User: The target is an EndoU domain-containing protein from Pseudomonadota: MGHEGKARIGKITNAPNQHGVYTAKVEVFDKSSGTWVAKGRDSSFFPDSWNRQKVMSEIRGAYNNGTVSSDGKWSGISPSGVKIEGWLDKTGNINTAYPIHE

The starting antibody Fv, with its heavy chain (HC) and light chain (LC) each numbered sequentially, is: VH: EVQLVQSGAEVKKPGSSVKVSCKASGYTFTYPNIHWVRQAPGQGLEWIGEIIPKYDVTKYNQKFKDRATLTVDKSTSTAYMELSSLRSEDTAVYYCARPKERSPAIDFDVWGQGTLVTVSS VL: DIQMTQSPSSVSASVGDRVTITCKASQSVSNLLAWYQQKPGKSPKLLIYKANNLQSGVPSRFSDSGSGTDFTLTISSLQPEDFATYFCQQSFSLPVTFGGGTKVEIK

The two are predicted to dock like this:
């Protein structure tokens, strides 16, 4: 199975800020070329020091104080001060959440 | 042309409840997000909460969460705000308002005409 | 909650005067700041949204400057129809909060 279907963090494009949020290119393995290729846009990452439980609690906190647009985009500030945005699914649950590098 | 038309003024006794309606018109295929804001006589504006009927989401100002209930009847395009356990300090004009669409920013570009609720013994 | 502090609480000015109203947030609200005009017995009317966007139908004598915590509404040449109370409002974090208002009176 090699690297087929896998992704990895490539080049860091913005260093961790005062909260530890950073951006990077995500690379995916291209089976036709046998090489790792960068996806087009940068991805943002929560601080590496945050475990899964911390990430989820910060997302919930940001959402609880956050605003929601008519098309389901949400935006809020977590208890740690991180700006987090995302989208709701059709049932009103958080579908996506990603930090904003400021 | 989008409009929000509210129910008429009400006089209530302390301890009772009031239910204010807000009928939306001018929308073709979506339910609007509706916010409720009140203004006591001679005072500033105070946000009560919002309802996002498309996603079945309701959010409340913590100050009101145990007394306010926001609902929507989608079949009549009418939002409701019910406030229970009324006190004299709940005397205010109650507004419904909608934010500009497709933005998490809350910029109220359409307001109802307001509903005066007077709570007196 | 994010507190919104307006100053002055009132101003008395003549037609043609430049009027400046300030709004200070207790923490950064980015550009998520709106201004409203309210005349007695009427609903608020949106003037400016996202700090520097003039709402359709609002005269160009109204403008905003600032970002983050400090915002200023300017009426460049006061007209008789501008006597009203003005409110700022943040939507960066719930609950939505409003400034206490600034009453503009025509001298």

Reply: All structures and binding effects here are computed by a model, not measured.

User: What does HC R102Y + HC P104Q + LC L94Y do?

Reply: It gives a large predicted loss. In the starting design, HC P104 and LC L94 form backbone hydrogen bonds with target T67 and N65, respectively, while HC R102 grazes target S69 to D71. The variant cannot be placed reliably, so no contacts single out a culprit. The start remains the baseline.

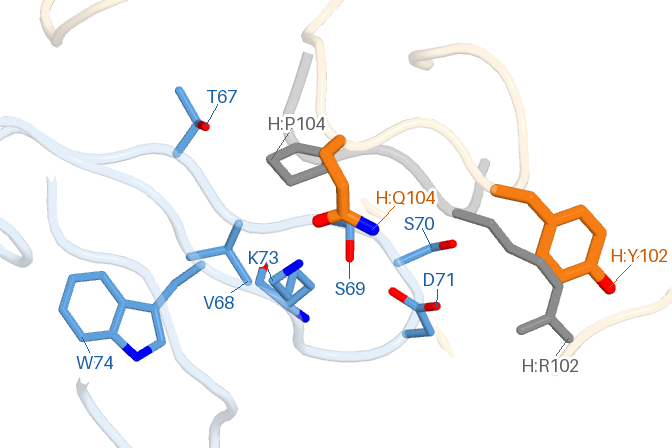
HC P104Q + HC R102Y are overlaid on the earlier pose near target T67, S70 and K73, with old side chains gray, new ones orange and target residues blue. Each close-up shows one of several predicted models, with close polar atoms joined by dashes; the text goes by what most predictions agree on, which may be fewer bonds.

User: And HC E101T alone?

Reply: This design is predicted to bind more weakly. Both glutamate and threonine only brush target S70, and HC P104 even adds contact with target W74. The contacts do not explain the loss, and the swap is dropped.

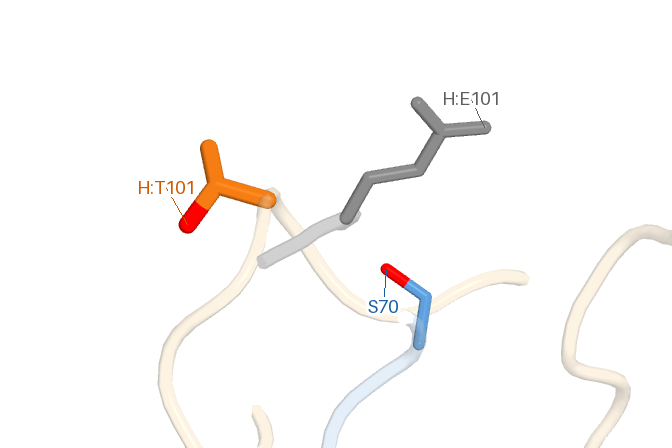
HC E101T is shown beside target S70.

User: How about HC N33S + HC Y55P + HC K59E?

Reply: The result is a predicted loss, so the baseline stands. HC N33 rests against target S70, HC Y55 hydrogen-bonds to the backbone of target D71, and HC K59 to the backbones of target Y63 and G66. Proline and glutamate side chains cannot donate such bonds, which may matter, but the variant's position is too uncertain to tell.

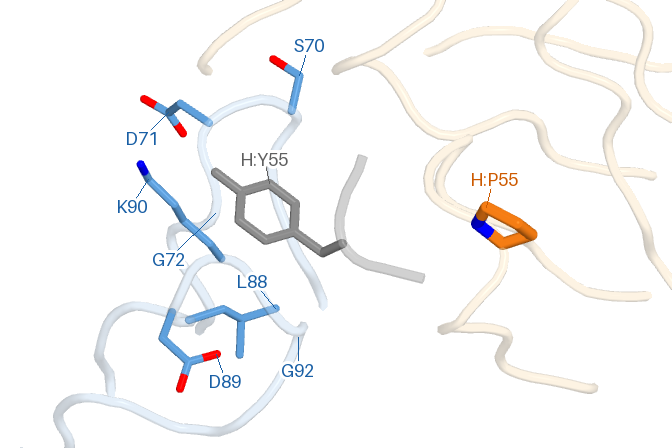
HC Y55P is superimposed on the earlier pose near target D71, L88 and K90.

User: What happens with HC Y55I + HC R102K + HC S103Y?

Reply: It is predicted to bind more tightly and becomes the baseline. Where serine hardly reached target S69, HC Y103 lies against target T67 to S69, K73 and W74 and hydrogen-bonds to the backbone of target S75. HC K54 also gains a salt bridge to target D71, and HC I52 meets target S70. However, HC I55 gives up the tyrosine's hydrogen bond and close packing, HC K102 has no lasting contact, and HC P104 leaves target S75. The new ring across the target's strands may outweigh those costs, though no swap is isolated.

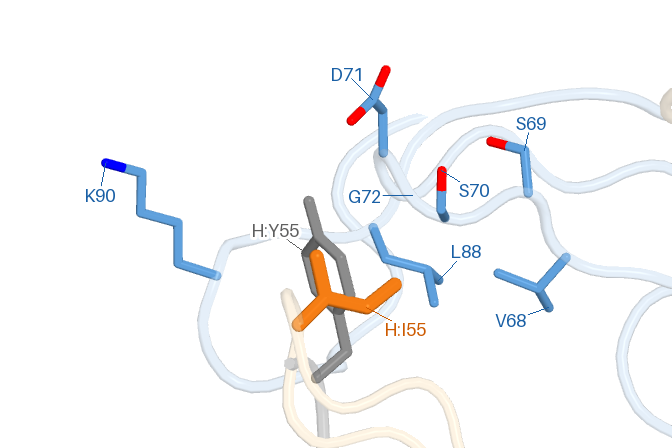
HC Y55I appears among target D71, G72, L88 and K90.

User: What about HC I106W + LC F92M + LC S93T?

Reply: A large predicted loss rules these out. In the baseline, HC I106 sits against target T67, LC F92 against target I77, and LC S93 just reaches target N65. Tryptophan may be too bulky here, but without a dependable model of the complex that is a guess.

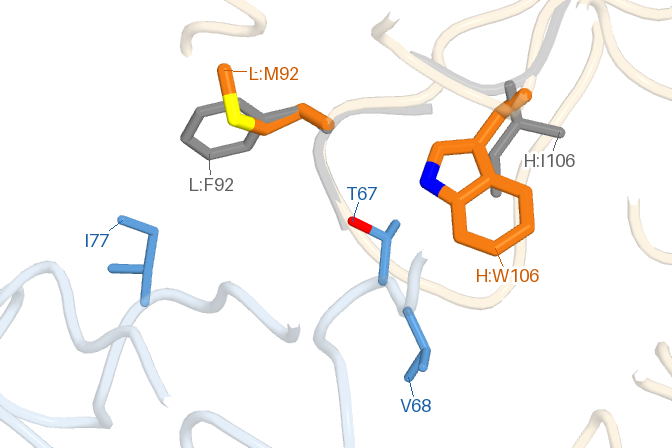
HC I106W + LC F92M are laid over the earlier pose with target T67, V68 and I77.

User: How does LC F92K fare?

Reply: It is predicted to bind more weakly, so phenylalanine stays. The antibody adopts a different pose, trading the ring's packing against target I77 for a glancing lysine contact with target K90. A charged side chain probably makes a poor partner for that nonpolar isoleucine.

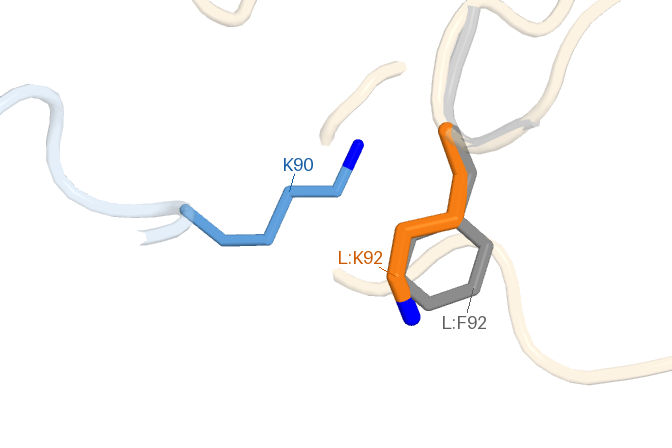
LC F92K is shown near target K90, with the old binder overlaid on the new pose.

User: And HC N33R + HC I55P + HC I106P?

Reply: Predicted binding is far weaker, and the baseline holds. HC N33 and HC I55 touch the target only lightly, while HC I106 leans on target T67. No reliable pose emerges for the variant. Prolines restrict the backbone and could distort both loops, though the arginine may also contribute.

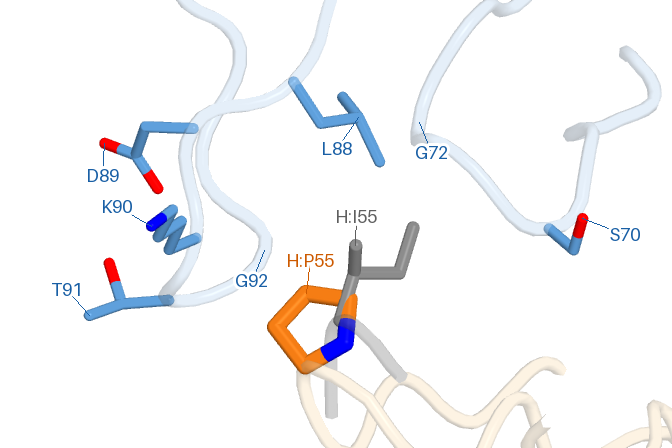
HC I55P is set onto the earlier pose beside target G72, L88 and K90.

User: What does LC S93R change?

Reply: Predicted binding is essentially unchanged. Arginine packs against target N65, which serine only skimmed, but the closer contact brings no evident benefit. The baseline keeps serine.

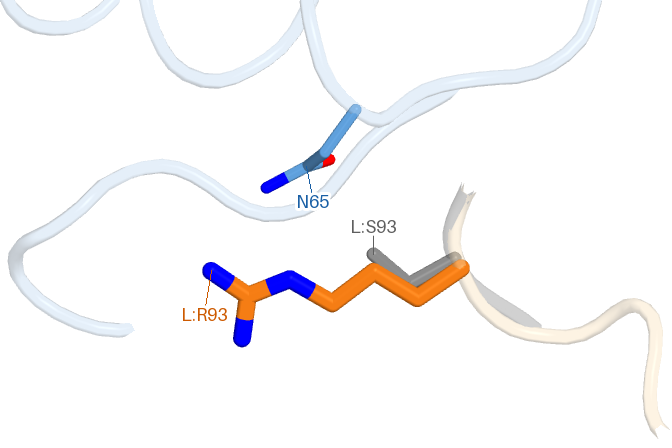
LC S93R is drawn next to target N65.

User: What about HC I55P by itself?

Reply: That is a large predicted loss, and it is not kept. Isoleucine loosely touches target V68 to G72 and the region around target L88, whereas the proline variant has no trustworthy placement. Since those contacts are light, a distorted CDR-H2 backbone is a plausible cause. This swap could by itself account for the loss alongside HC N33R + HC I106P.

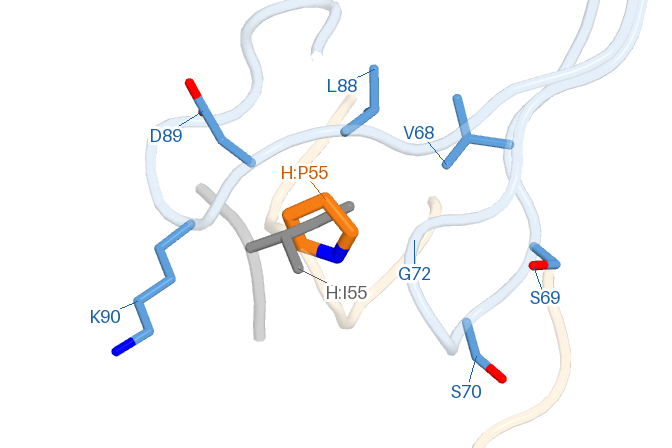
HC I55P appears with target V68, S70, G72 and L88.

User: How does HC E101N + HC Y103Q + LC L94H compare?

Reply: It is predicted to bind far more weakly than the baseline, which stays. HC E101 has no stable contact, but HC Y103 covers the target's strands and LC L94 fits against target N65 to T67. More polar replacements may sacrifice that packing, although the complex is too uncertain to show it.

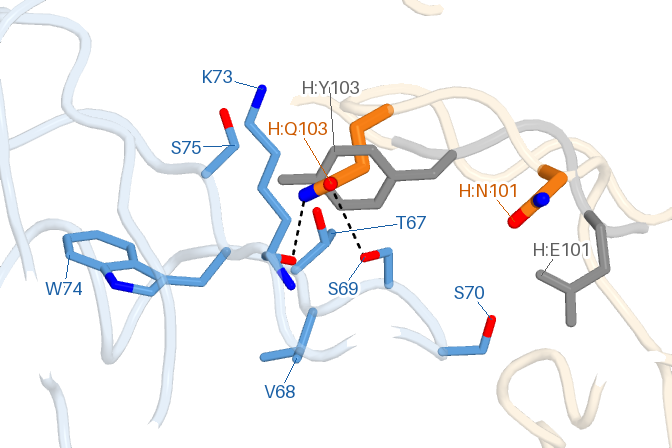
HC Y103Q + HC E101N are shown with target T67, S70, W74 and S75.

User: And HC Y103S + HC P104L + LC S93R?

Reply: This brings a predicted gain, and all three swaps enter the baseline. HC S103 surrenders the tyrosine's broad contact, but HC L104 packs against target K73, W74 and S75 and makes a backbone hydrogen bond to target T67, which proline only grazed in the previous baseline. LC R93 settles against target N65. Elsewhere, HC I55 meets target L88 and the HC K102 backbone bonds to target S70, while the HC K54 salt bridge and the HC I52 contact with target S70 disappear.

LC S93R was neutral alone, so the HC pair is the likelier source, with leucine apparently taking over much of the surface tyrosine covered.

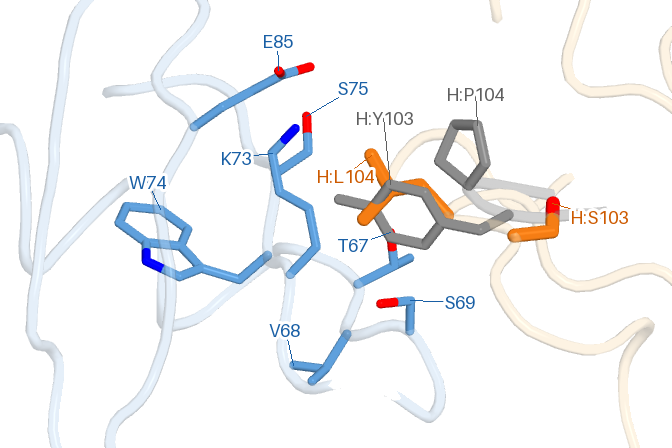
HC Y103S + HC P104L face target T67, K73, W74 and S75.

User: What does HC I55Y do here?

Reply: With tyrosine back, the design is predicted to bind more tightly, making it the new baseline. Isoleucine contacts target L88 and K90. Tyrosine keeps both, adds target D71, G72 and D89, and hydrogen-bonds to the target D71 backbone. HC K102 also gains contact with target D71. A broad ring tipped with a hydroxyl seems well suited to spanning these two target loops.

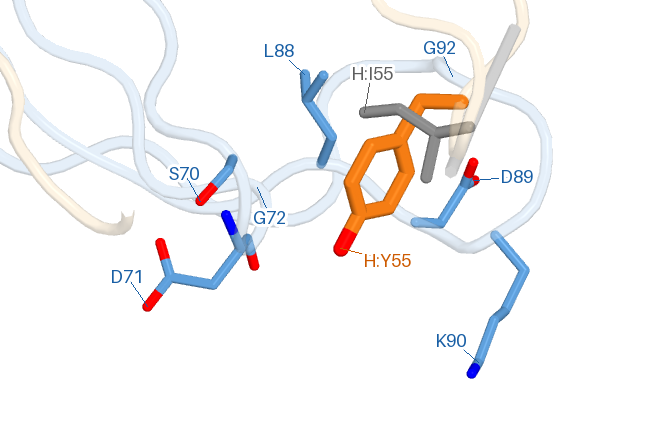
HC I55Y is shown among target D71, G72, L88, D89 and K90.

User: What about HC E101G + HC L104F + LC R93Y?

Reply: Together they cause a large predicted loss and are discarded. They replace HC L104 on the target's strands, LC R93 against target N65 and I77, and HC E101 at the edge of target S70. Phenylalanine might crowd the site, or glycine might loosen CDR-H3, but there is no credible pose to check either idea.

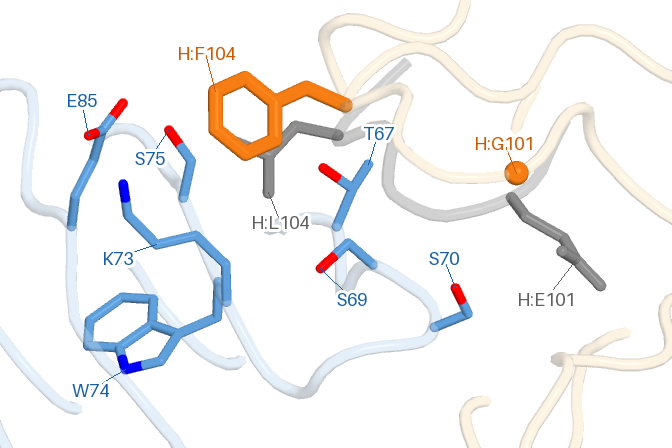
HC L104F + HC E101G are overlaid on the earlier pose near target S70, K73 and W74.

User: How about HC V57I + LC F92L + LC L94F?

Reply: This design is predicted to bind much more weakly, leaving the baseline in place. LC L92 still meets target I77, but LC F94 loses leucine's backbone hydrogen bond and packing with target N65. HC I57 only brushes target G92, where valine sat closely. HC Y55 also loses its hydrogen bond and its contacts with target D71 and D89, suggesting that these changes in shape disturb the fit beyond their own sites.

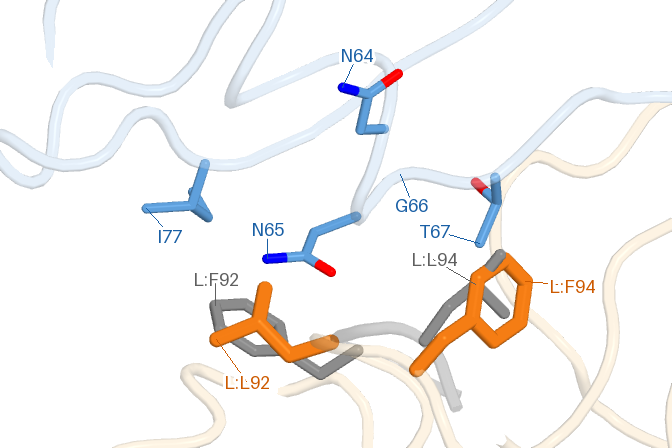
LC L94F + LC F92L appear with target N65, G66, T67 and I77.

User: And HC Y55R?

Reply: The predicted loss is large, so tyrosine stays. Its hydrogen bond and packing across the target loops give way to a complex with no well-defined pose. Although target D71 and D89 are acidic, a flexible positive side chain apparently cannot replace the ring's fit.

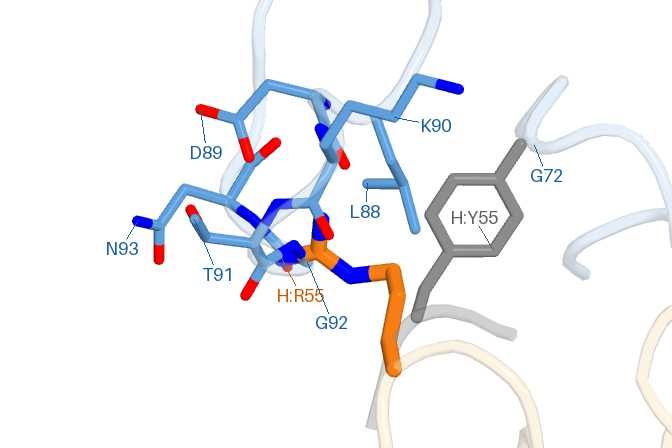
HC Y55R is superimposed on the earlier pose beside target G72, L88, D89 and K90.

User: What comes of HC Y55L + HC F108L + LC R93Y?

Reply: They produce a large predicted loss and are not retained. HC L55 keeps only target L88 of the tyrosine's partners, LC Y93 holds target I77 but loses target N65, and HC K102 lets go of target S70 and D71. Neither residue at HC 108 makes a persistent target contact. Losing HC Y55 is a likely contributor, given the single swaps there, but its share is not isolated.

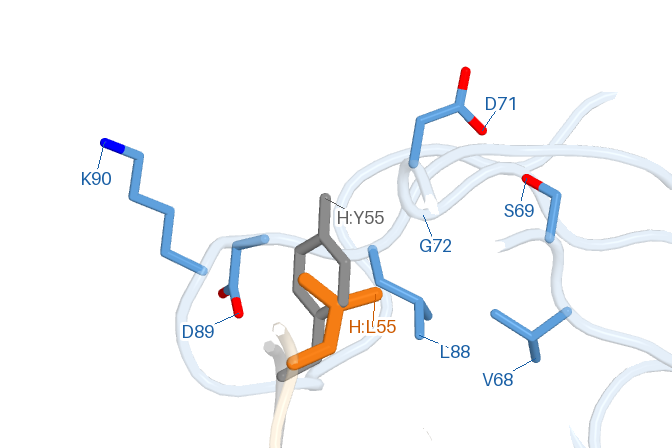
HC Y55L is drawn with target D71, G72, L88 and K90.

User: Which design is best overall, and what does this target want from a binder?

Reply: The best differs from the start by HC R102K + HC P104L + LC S93R: VH: EVQLVQSGAEVKKPGSSVKVSCKASGYTFTYPNIHWVRQAPGQGLEWIGEIIPKYDVTKYNQKFKDRATLTVDKSTSTAYMELSSLRSEDTAVYYCARPKEKSLAIDFDVWGQGTLVTVSS VL: DIQMTQSPSSVSASVGDRVTITCKASQSVSNLLAWYQQKPGKSPKLLIYKANNLQSGVPSRFSDSGSGTDFTLTISSLQPEDFATYFCQQSFRLPVTFGGGTKVEIK

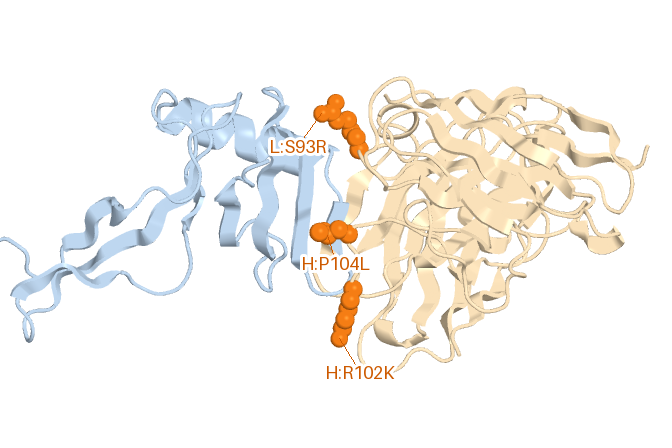
The whole complex shows the target in pale blue and the binder in pale orange, with side chains that differ from the start as orange spheres.

It is predicted to bind far more tightly than the start, with moderate confidence in the modelled interface.

The predictions most clearly favor tyrosine at HC 55, bridging target D71 and G72 with target L88 to K90. They also favor a sizeable, largely nonpolar CDR-H3 side chain over target K73 to S75, best supplied by HC L104 beside a small HC S103, though that evidence comes from combined swaps. Hydrophobic LC F92 covers target I77, and LC L94 holds its backbone against target N65. Hydrogen bonds from HC N33, HC K59 and the HC K102 backbone, plus packing by HC I52, V57 and I106, support the interface but are not tested singly. LC 93 accepts serine or arginine.

The predictions disfavor proline or arginine at HC 55, lysine at LC 92 and threonine at HC 101. More tentatively, they argue against bulky aromatics at HC 104, HC 106 and LC 94, where the best design has branched aliphatic side chains.